Interviewer: The target is a nitroreductase family deazaflavin-dependent oxidoreductase from Pseudonocardiaceae: MADRYSDPDMGSWNAKITAEFRAGHGKVGGVFADVPLLLLTTVGARSGREFTTPLGYLPDGDRRIIFATNGGQARNPAWYHNLLAQPQVRIEVGTGTQIEEYVCTATVLTGAERDAFWNEQESRAPVFAEYKSKTDRLIPVIALA

The starting design is an 82-residue minibinder: MSEEFDKVADNMTEEDQEEGLRLVEEVGELVREGRPVTLTLDEAYLALVFLYKFIGLGGISGRSATRFYEAIKRELERLLSQ

Computed backbone of the complex, before any changes:
Amino acid sequence: MADRYSDPDMGSWNAKITAEFRAGHGKVGGVFADVPLLLLTTVGARSGREFTTPLGYLPDGDRRIIFATNGGQARNPAWYHNLLAQPQVRIEVGTGTQIEEYVCTATVLTGAERDAFWNEQESRAPVFAEYKSKTDRLIPVIALA
Amino acid sequence: MSEEFDKVADNMTEEDQEEGLRLVEEVGELVREGRPVTLTLDEAYLALVFLYKFIGLGGISGRSATRFYEAIKRELERLLSQ
Repeated sequence: MADRYSDPDMGSWNAKITAEFRAGHGKVGGVFADVPLLLLTTVGARSGREFTTPLGYLPDGDRRIIFATNGGQARNPAWYHNLLAQPQVRIEVGTGTQIEEYVCTATVLTGAERDAFWNEQESRAPVFAEYKSKTDRLIPVIALA
Repeated sequence: MSEEFDKVADNMTEEDQEEGLRLVEEVGELVREGRPVTLTLDEAYLALVFLYKFIGLGGISGRSATRFYEAIKRELERLLSQ
């Protein structure tokens, strides 16, 4: 039960993609070739450990929008709970030639603004309607600025 | 997707995850090269389960991931209709 208070969001998949992201200066090939990716690092609310998760995002001016879809599972991902407890999070973004690090403030979007970004995500990838249909939770949408 | 599909995704062994990733990478390479994709029924299913899980956990809304997901889904449907 060593991991009871930490949530490995994608397990070995996270590790593989994180390594590729860092080795490629923010570029990951294959299915990720045209997806803006970032590495989100949050602090575990109980453990104090850092957890790093690769996520796709929607650019929105100075903000980057991320989705706590968690594959449509009933629970929110651990990184969402972590950023609620500590909204100052670190991100790594890449140019393909270097990685830039930022400390961002995470803000949970609500109402019509939240819905607009969710609808944009669905329009880009219709499979997100399937994830939404699997759960009664309102999937959080977060702005990083 | 059915509840059985989600169960398979949640219960993938480490070996299944590695094979799923390998298949998705091979499909992506073949599509980029303009070459035909040929998968067995089991391979198509595994690749689709992998993509579904991966897209959903990572919040991946890119055209490449979506196109590969839809292409594998179409291939699976074609194989099941034979």

How does it sit?

Designer: The structures are computed, so every effect on binding is a prediction, not a measurement. Binder helix 3 lies across the site, with F54 and L57 against target W13, and Y52 and I55 against target Y131. Its backbone hydrogen-bonds to target loops, while helices 1, 2 and 4 add flanking contacts.

Interviewer: What does the binder mutation S64T do to the interaction?

Designer: Nothing notable; it is predicted to hold. On helix 4, threonine keeps serine's hydroxyl, its hydrogen bonds to target D34 and its contact with target V31. The starting design remains the incumbent, our best so far.

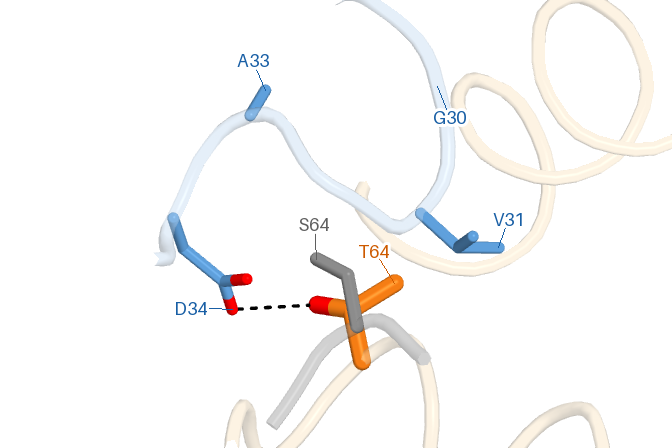
S64T, with the old side chain gray, the new one orange, and target residues including V31 and D34 blue. In every panel, a dashed line is a polar contact in that particular model; some don't hold up in repeat predictions, and the text doesn't count them.

Interviewer: Is S61E a downgrade from the incumbent?

Designer: Yes, a large predicted downgrade. This loop serine hydrogen-bonds to target Q121 and rests against target R124. Glutamate may be too long there, but the variant cannot be placed reliably.

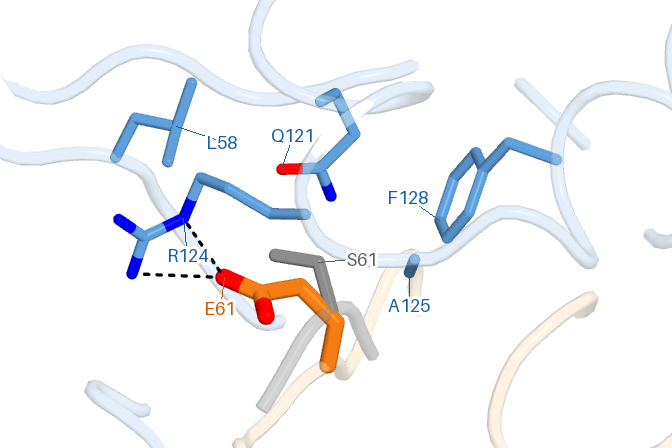
S61E beside target Q121, R124 and F128.

Interviewer: Is G56S/G62E harmful or helpful to the complex?

Designer: Very harmful, by prediction, with no dependable binding arrangement. Binder G56 makes backbone hydrogen bonds to target N70, G71 and Y131, while binder G62 only grazes target D34 and V35. Either mutation could be responsible.

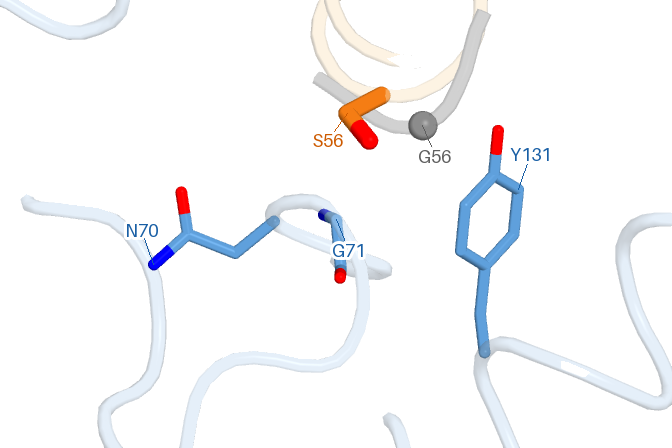
G56S laid onto the earlier design's pose, near target N70, G71 and Y131.

Interviewer: Say what G58I does to the interaction.

Designer: It tightens the modelled interaction and becomes the incumbent. This helix 3 position keeps its backbone hydrogen bond to target G56 and now reaches target F32, P54 and L55. Isoleucine probably fills hydrophobic space that glycine leaves empty.

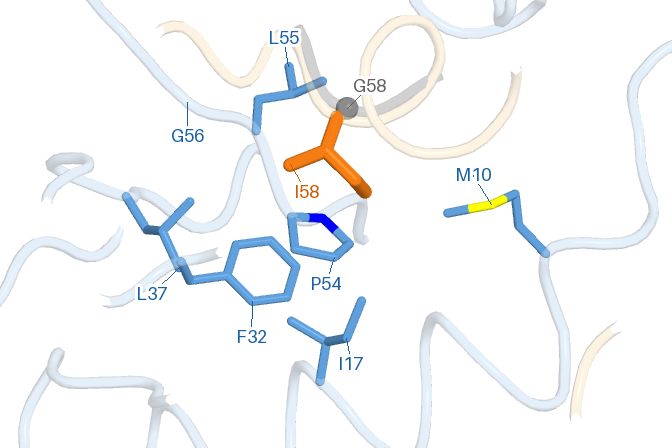
G58I among target F32, L37, P54 and L55.

Interviewer: Should A9I count as a downgrade?

Designer: No, the prediction is a lateral move, and the incumbent stays. Neither residue at this helix 1 position makes lasting contact with the target.

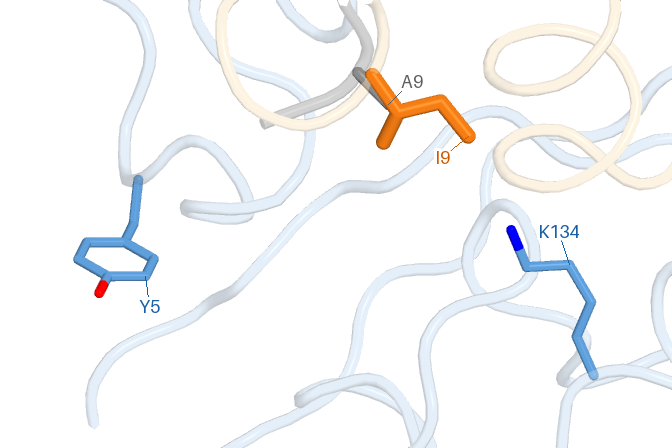
A9I with target Y5 and K134.

Interviewer: Does I55F help or harm?

Designer: It harms predicted binding. Isoleucine on helix 3 touches target V127 and Y131, whereas phenylalanine keeps only V127. The rigid ring may fit less well than a branched chain.

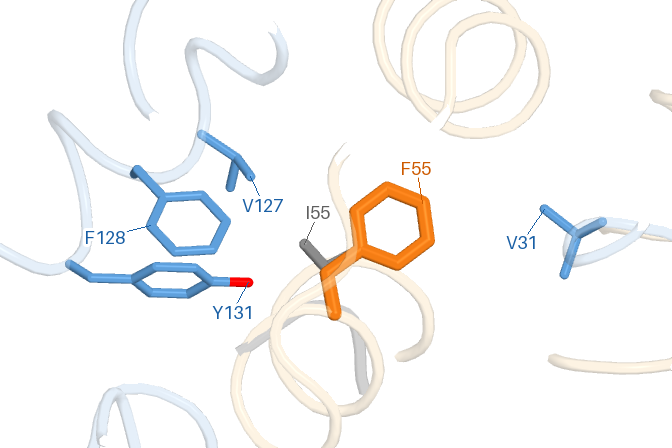
I55F near target V127, F128 and Y131.

Interviewer: What does G56K/T66Y do?

Designer: It greatly loosens the modelled interaction. Lysine loses glycine's backbone hydrogen bonds to target N70 and Y131. The tyrosine on helix 4 settles against target A125 and P126, but the binder shifts, and its D6 loses a salt bridge to target K134. This round cannot apportion the blame.

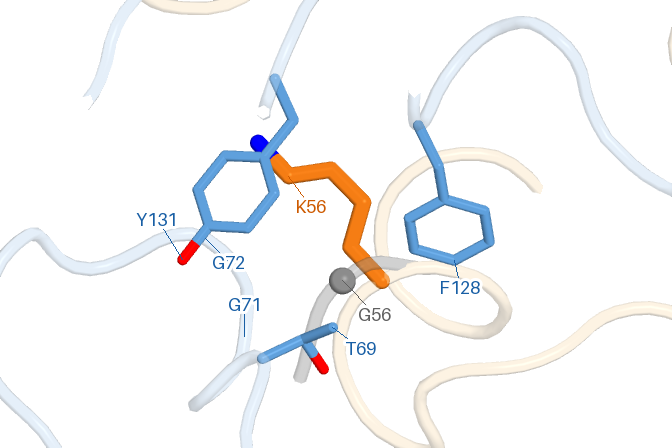
G56K beside target T69, G71 and Y131.

Interviewer: Is L21E a step down?

Designer: No, a predicted upgrade, and it joins G58I in the incumbent. Leucine on helix 2 leans on target W13; glutamate instead forms a salt bridge with target K16. That charge pairing plausibly explains the gain.

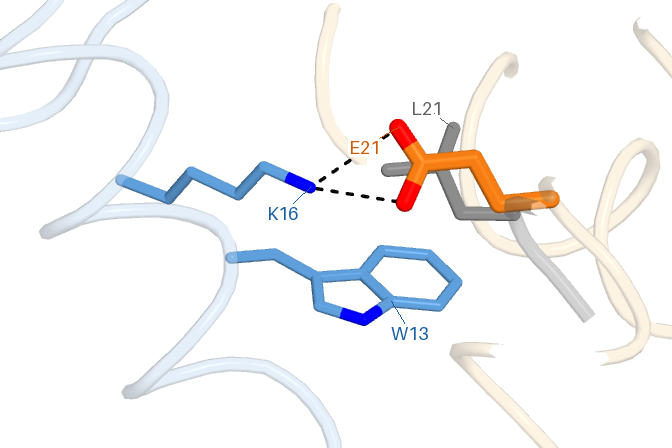
L21E with target W13 and K16.

Interviewer: Is S64R helpful or harmful?

Designer: Neither; it is computed as roughly neutral and is left out. Arginine trades serine's side-chain hydrogen bond to target D34 for one to the backbone of target G30, and lies along target V31 and D34. The exchange seems to balance.

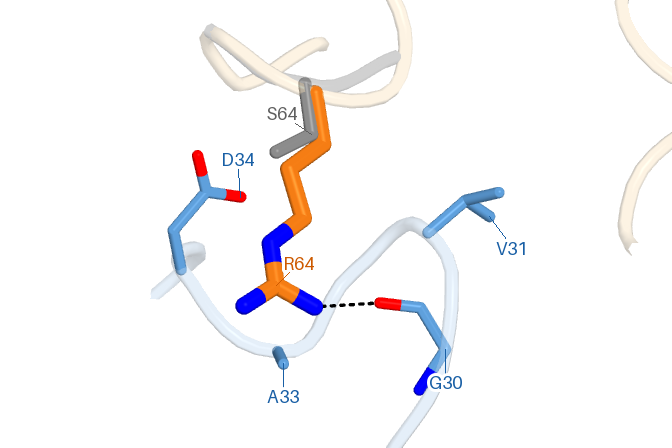
S64R near target G30, V31 and D34.

Interviewer: How does L57E affect the interaction?

Designer: It is expected to hold, leaving the incumbent unchanged. On helix 3, glutamate preserves leucine's contacts with target M10 and W13 and adds a hydrogen bond to target N14. The cost of partly burying a charge may cancel that bond.

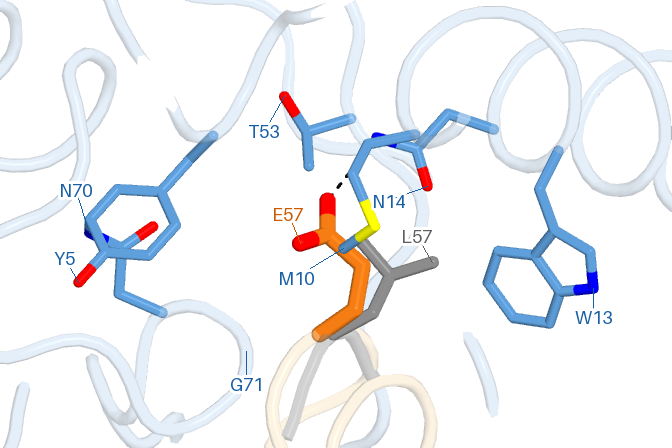
L57E among target M10, W13 and N14.

Interviewer: Would A65S be a downgrade?

Designer: No, essentially a sideways step in the predictions, so alanine stays. Serine on helix 4 sits closer against target F32, but a hydroxyl probably offers that nonpolar ring little.

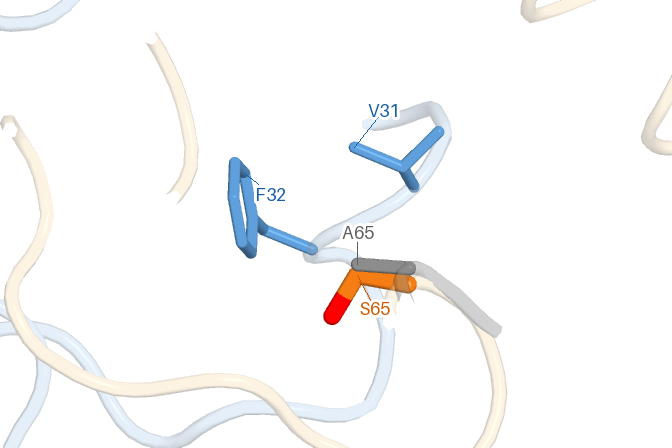
A65S beside target V31 and F32.

Interviewer: Does Y52L harm or help the complex?

Designer: It is predicted to harm it severely. The helix 3 tyrosine spans target G72, V127, Y131 and K134, with a backbone hydrogen bond to Y131. Leucine retains only target V127, suggesting that this patch needs the ring's reach and breadth.

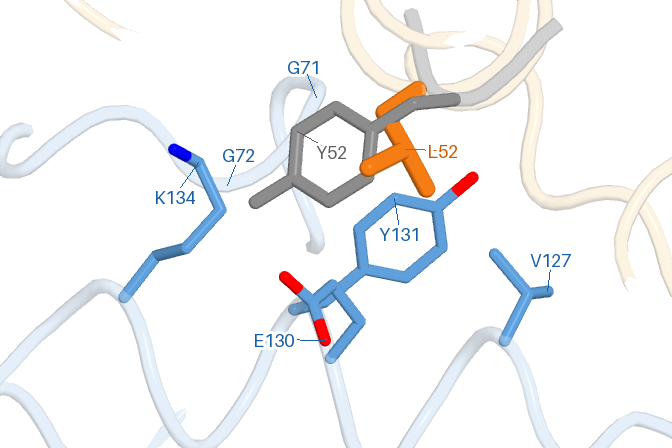
Y52L with target G72, V127, Y131 and K134.

Interviewer: Say what I55L/G62H does.

Designer: It loosens the predicted interaction. Leucine largely gives up isoleucine's contacts with target F32, V127 and Y131, while the loop histidine meets target D34, V35 and P36. Lost packing at binder position 55 would agree with I55F, though neither mutation is isolated here.

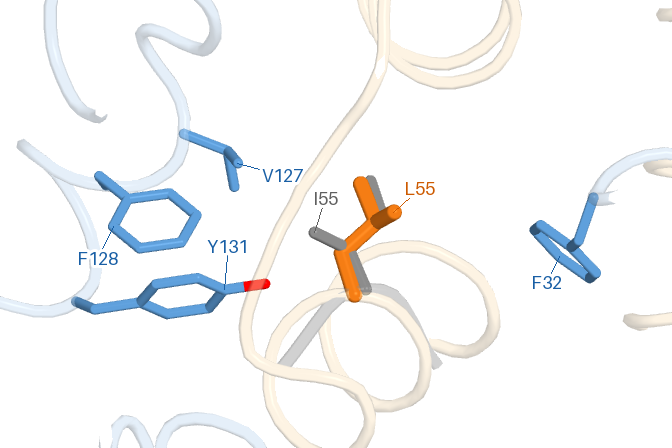
I55L near target F32, V127 and Y131.

Interviewer: Should F54A/F68T be considered a downgrade?

Designer: No, a computed upgrade, and both enter the incumbent. Alanine on helix 3 still touches target W13 and F32 but lets go of target V31, which threonine on helix 4 continues to contact. Binder E21 gains a hydrogen bond to target W13, and binder E25 gains one to the backbone of target V31. Removing bulk may let helix 2 settle closer, but the credit belongs to the pair.

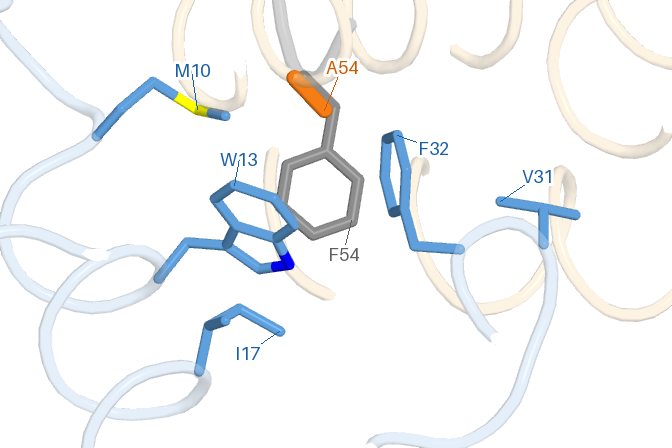
F54A among target W13, V31 and F32.

Interviewer: Is G56L harmful or helpful?

Designer: Neither, by prediction, so the incumbent keeps glycine. Leucine preserves backbone hydrogen bonds to target T69, N70 and G71 and nestles against target V127, F128 and Y131. However, binder positions 52 and 56 lose their hydrogen bonds to target Y131, perhaps offsetting the added packing.

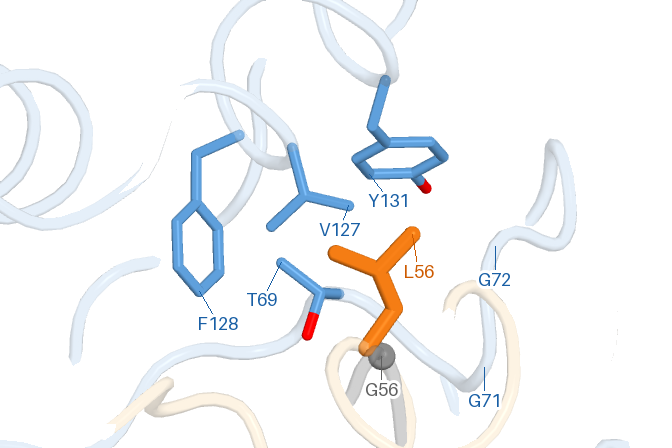
G56L beside target T69, G71, F128 and Y131.

Interviewer: What happens to the interaction with G56Y/I58G?

Designer: It loosens sharply in the model. Tyrosine touches target N70 and G71 but lacks glycine's backbone hydrogen bonds to them. Removing binder I58 sacrifices packing with target W13, F32 and L37. Undoing that earlier gain probably hurts, and the tyrosine may too.

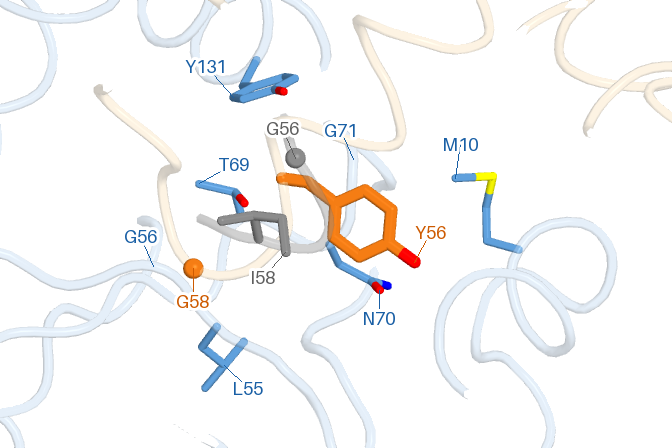
G56Y/I58G with target L55, G56, N70, G71 and Y131.

Interviewer: Is A54P/Y69V a downgrade from the incumbent?

Designer: Yes, a steep predicted downgrade, with no trustworthy placement. Proline could distort helix 3 beside target W13 and F32. On helix 4, valine removes a tyrosine that touches target V127 and hydrogen-bonds to target E130. Either might explain it.

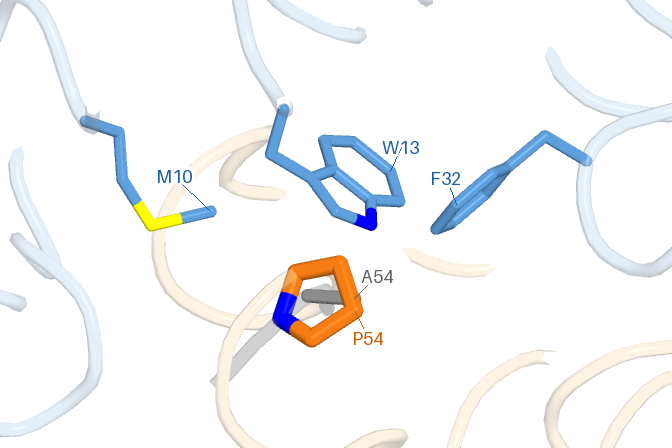
A54P near target M10, W13 and F32.

Interviewer: Does E14L help or harm?

Designer: Neither; predicted binding is about level, and the incumbent stands. On helix 2, a hydrogen bond to target S12 gives way to packing with target Y5 and D7 and a backbone hydrogen bond to Y5. The contacts do not explain why these additions bring no gain.

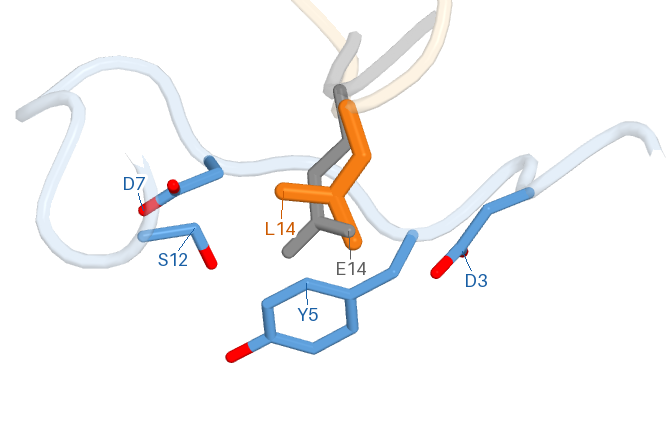
E14L with target Y5, D7 and S12.

Interviewer: Which design ranks best overall?

Designer: L21E/F54A/G58I/F68T, predicted to be far better than the start, with a confidently modelled interface: MSEEFDKVADNMTEEDQEEGERLVEEVGELVREGRPVTLTLDEAYLALVFLYKAIGLIGISGRSATRTYEAIKRELERLLSQ

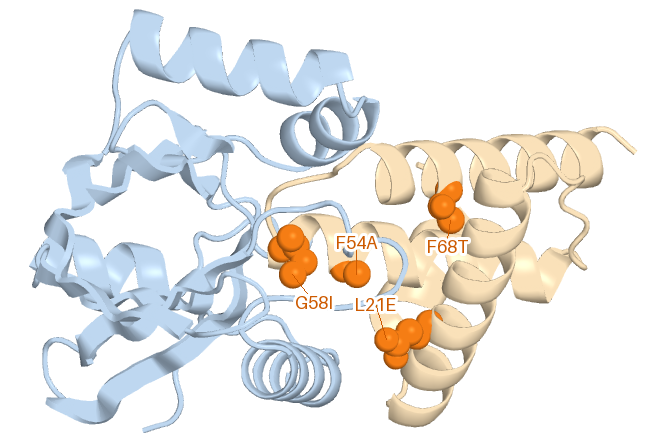
The final complex, with the target pale blue, the binder pale orange, and the L21E/F54A/G58I/F68T side chains as orange spheres.

Interviewer: What does this target want from a binder?

Designer: The predictions favor a hydrophobic centre on binder helix 3: tyrosine at 52 and isoleucine at 55 against target V127 and Y131, and isoleucine at 58 against target W13, F32 and L37. Around it, they favor glutamate at binder position 21 facing target K16, and the smaller alanine and threonine together at 54 and 68.

Binder position 56 appears to need its backbone hydrogen bonds to target N70 and G71, which both glycine and leucine supply. Positions 9, 14, 57, 64 and 65 tolerate the substitutions tried, so extra contacts alone do not promise stronger predicted binding.

The predictions argue against leucine at 52, phenylalanine at 55, glycine at 58 and glutamate in place of the small serine at 61. Serine, lysine or tyrosine at 56, proline at 54 and valine at 69 deserve caution, though each appears only in a losing pair.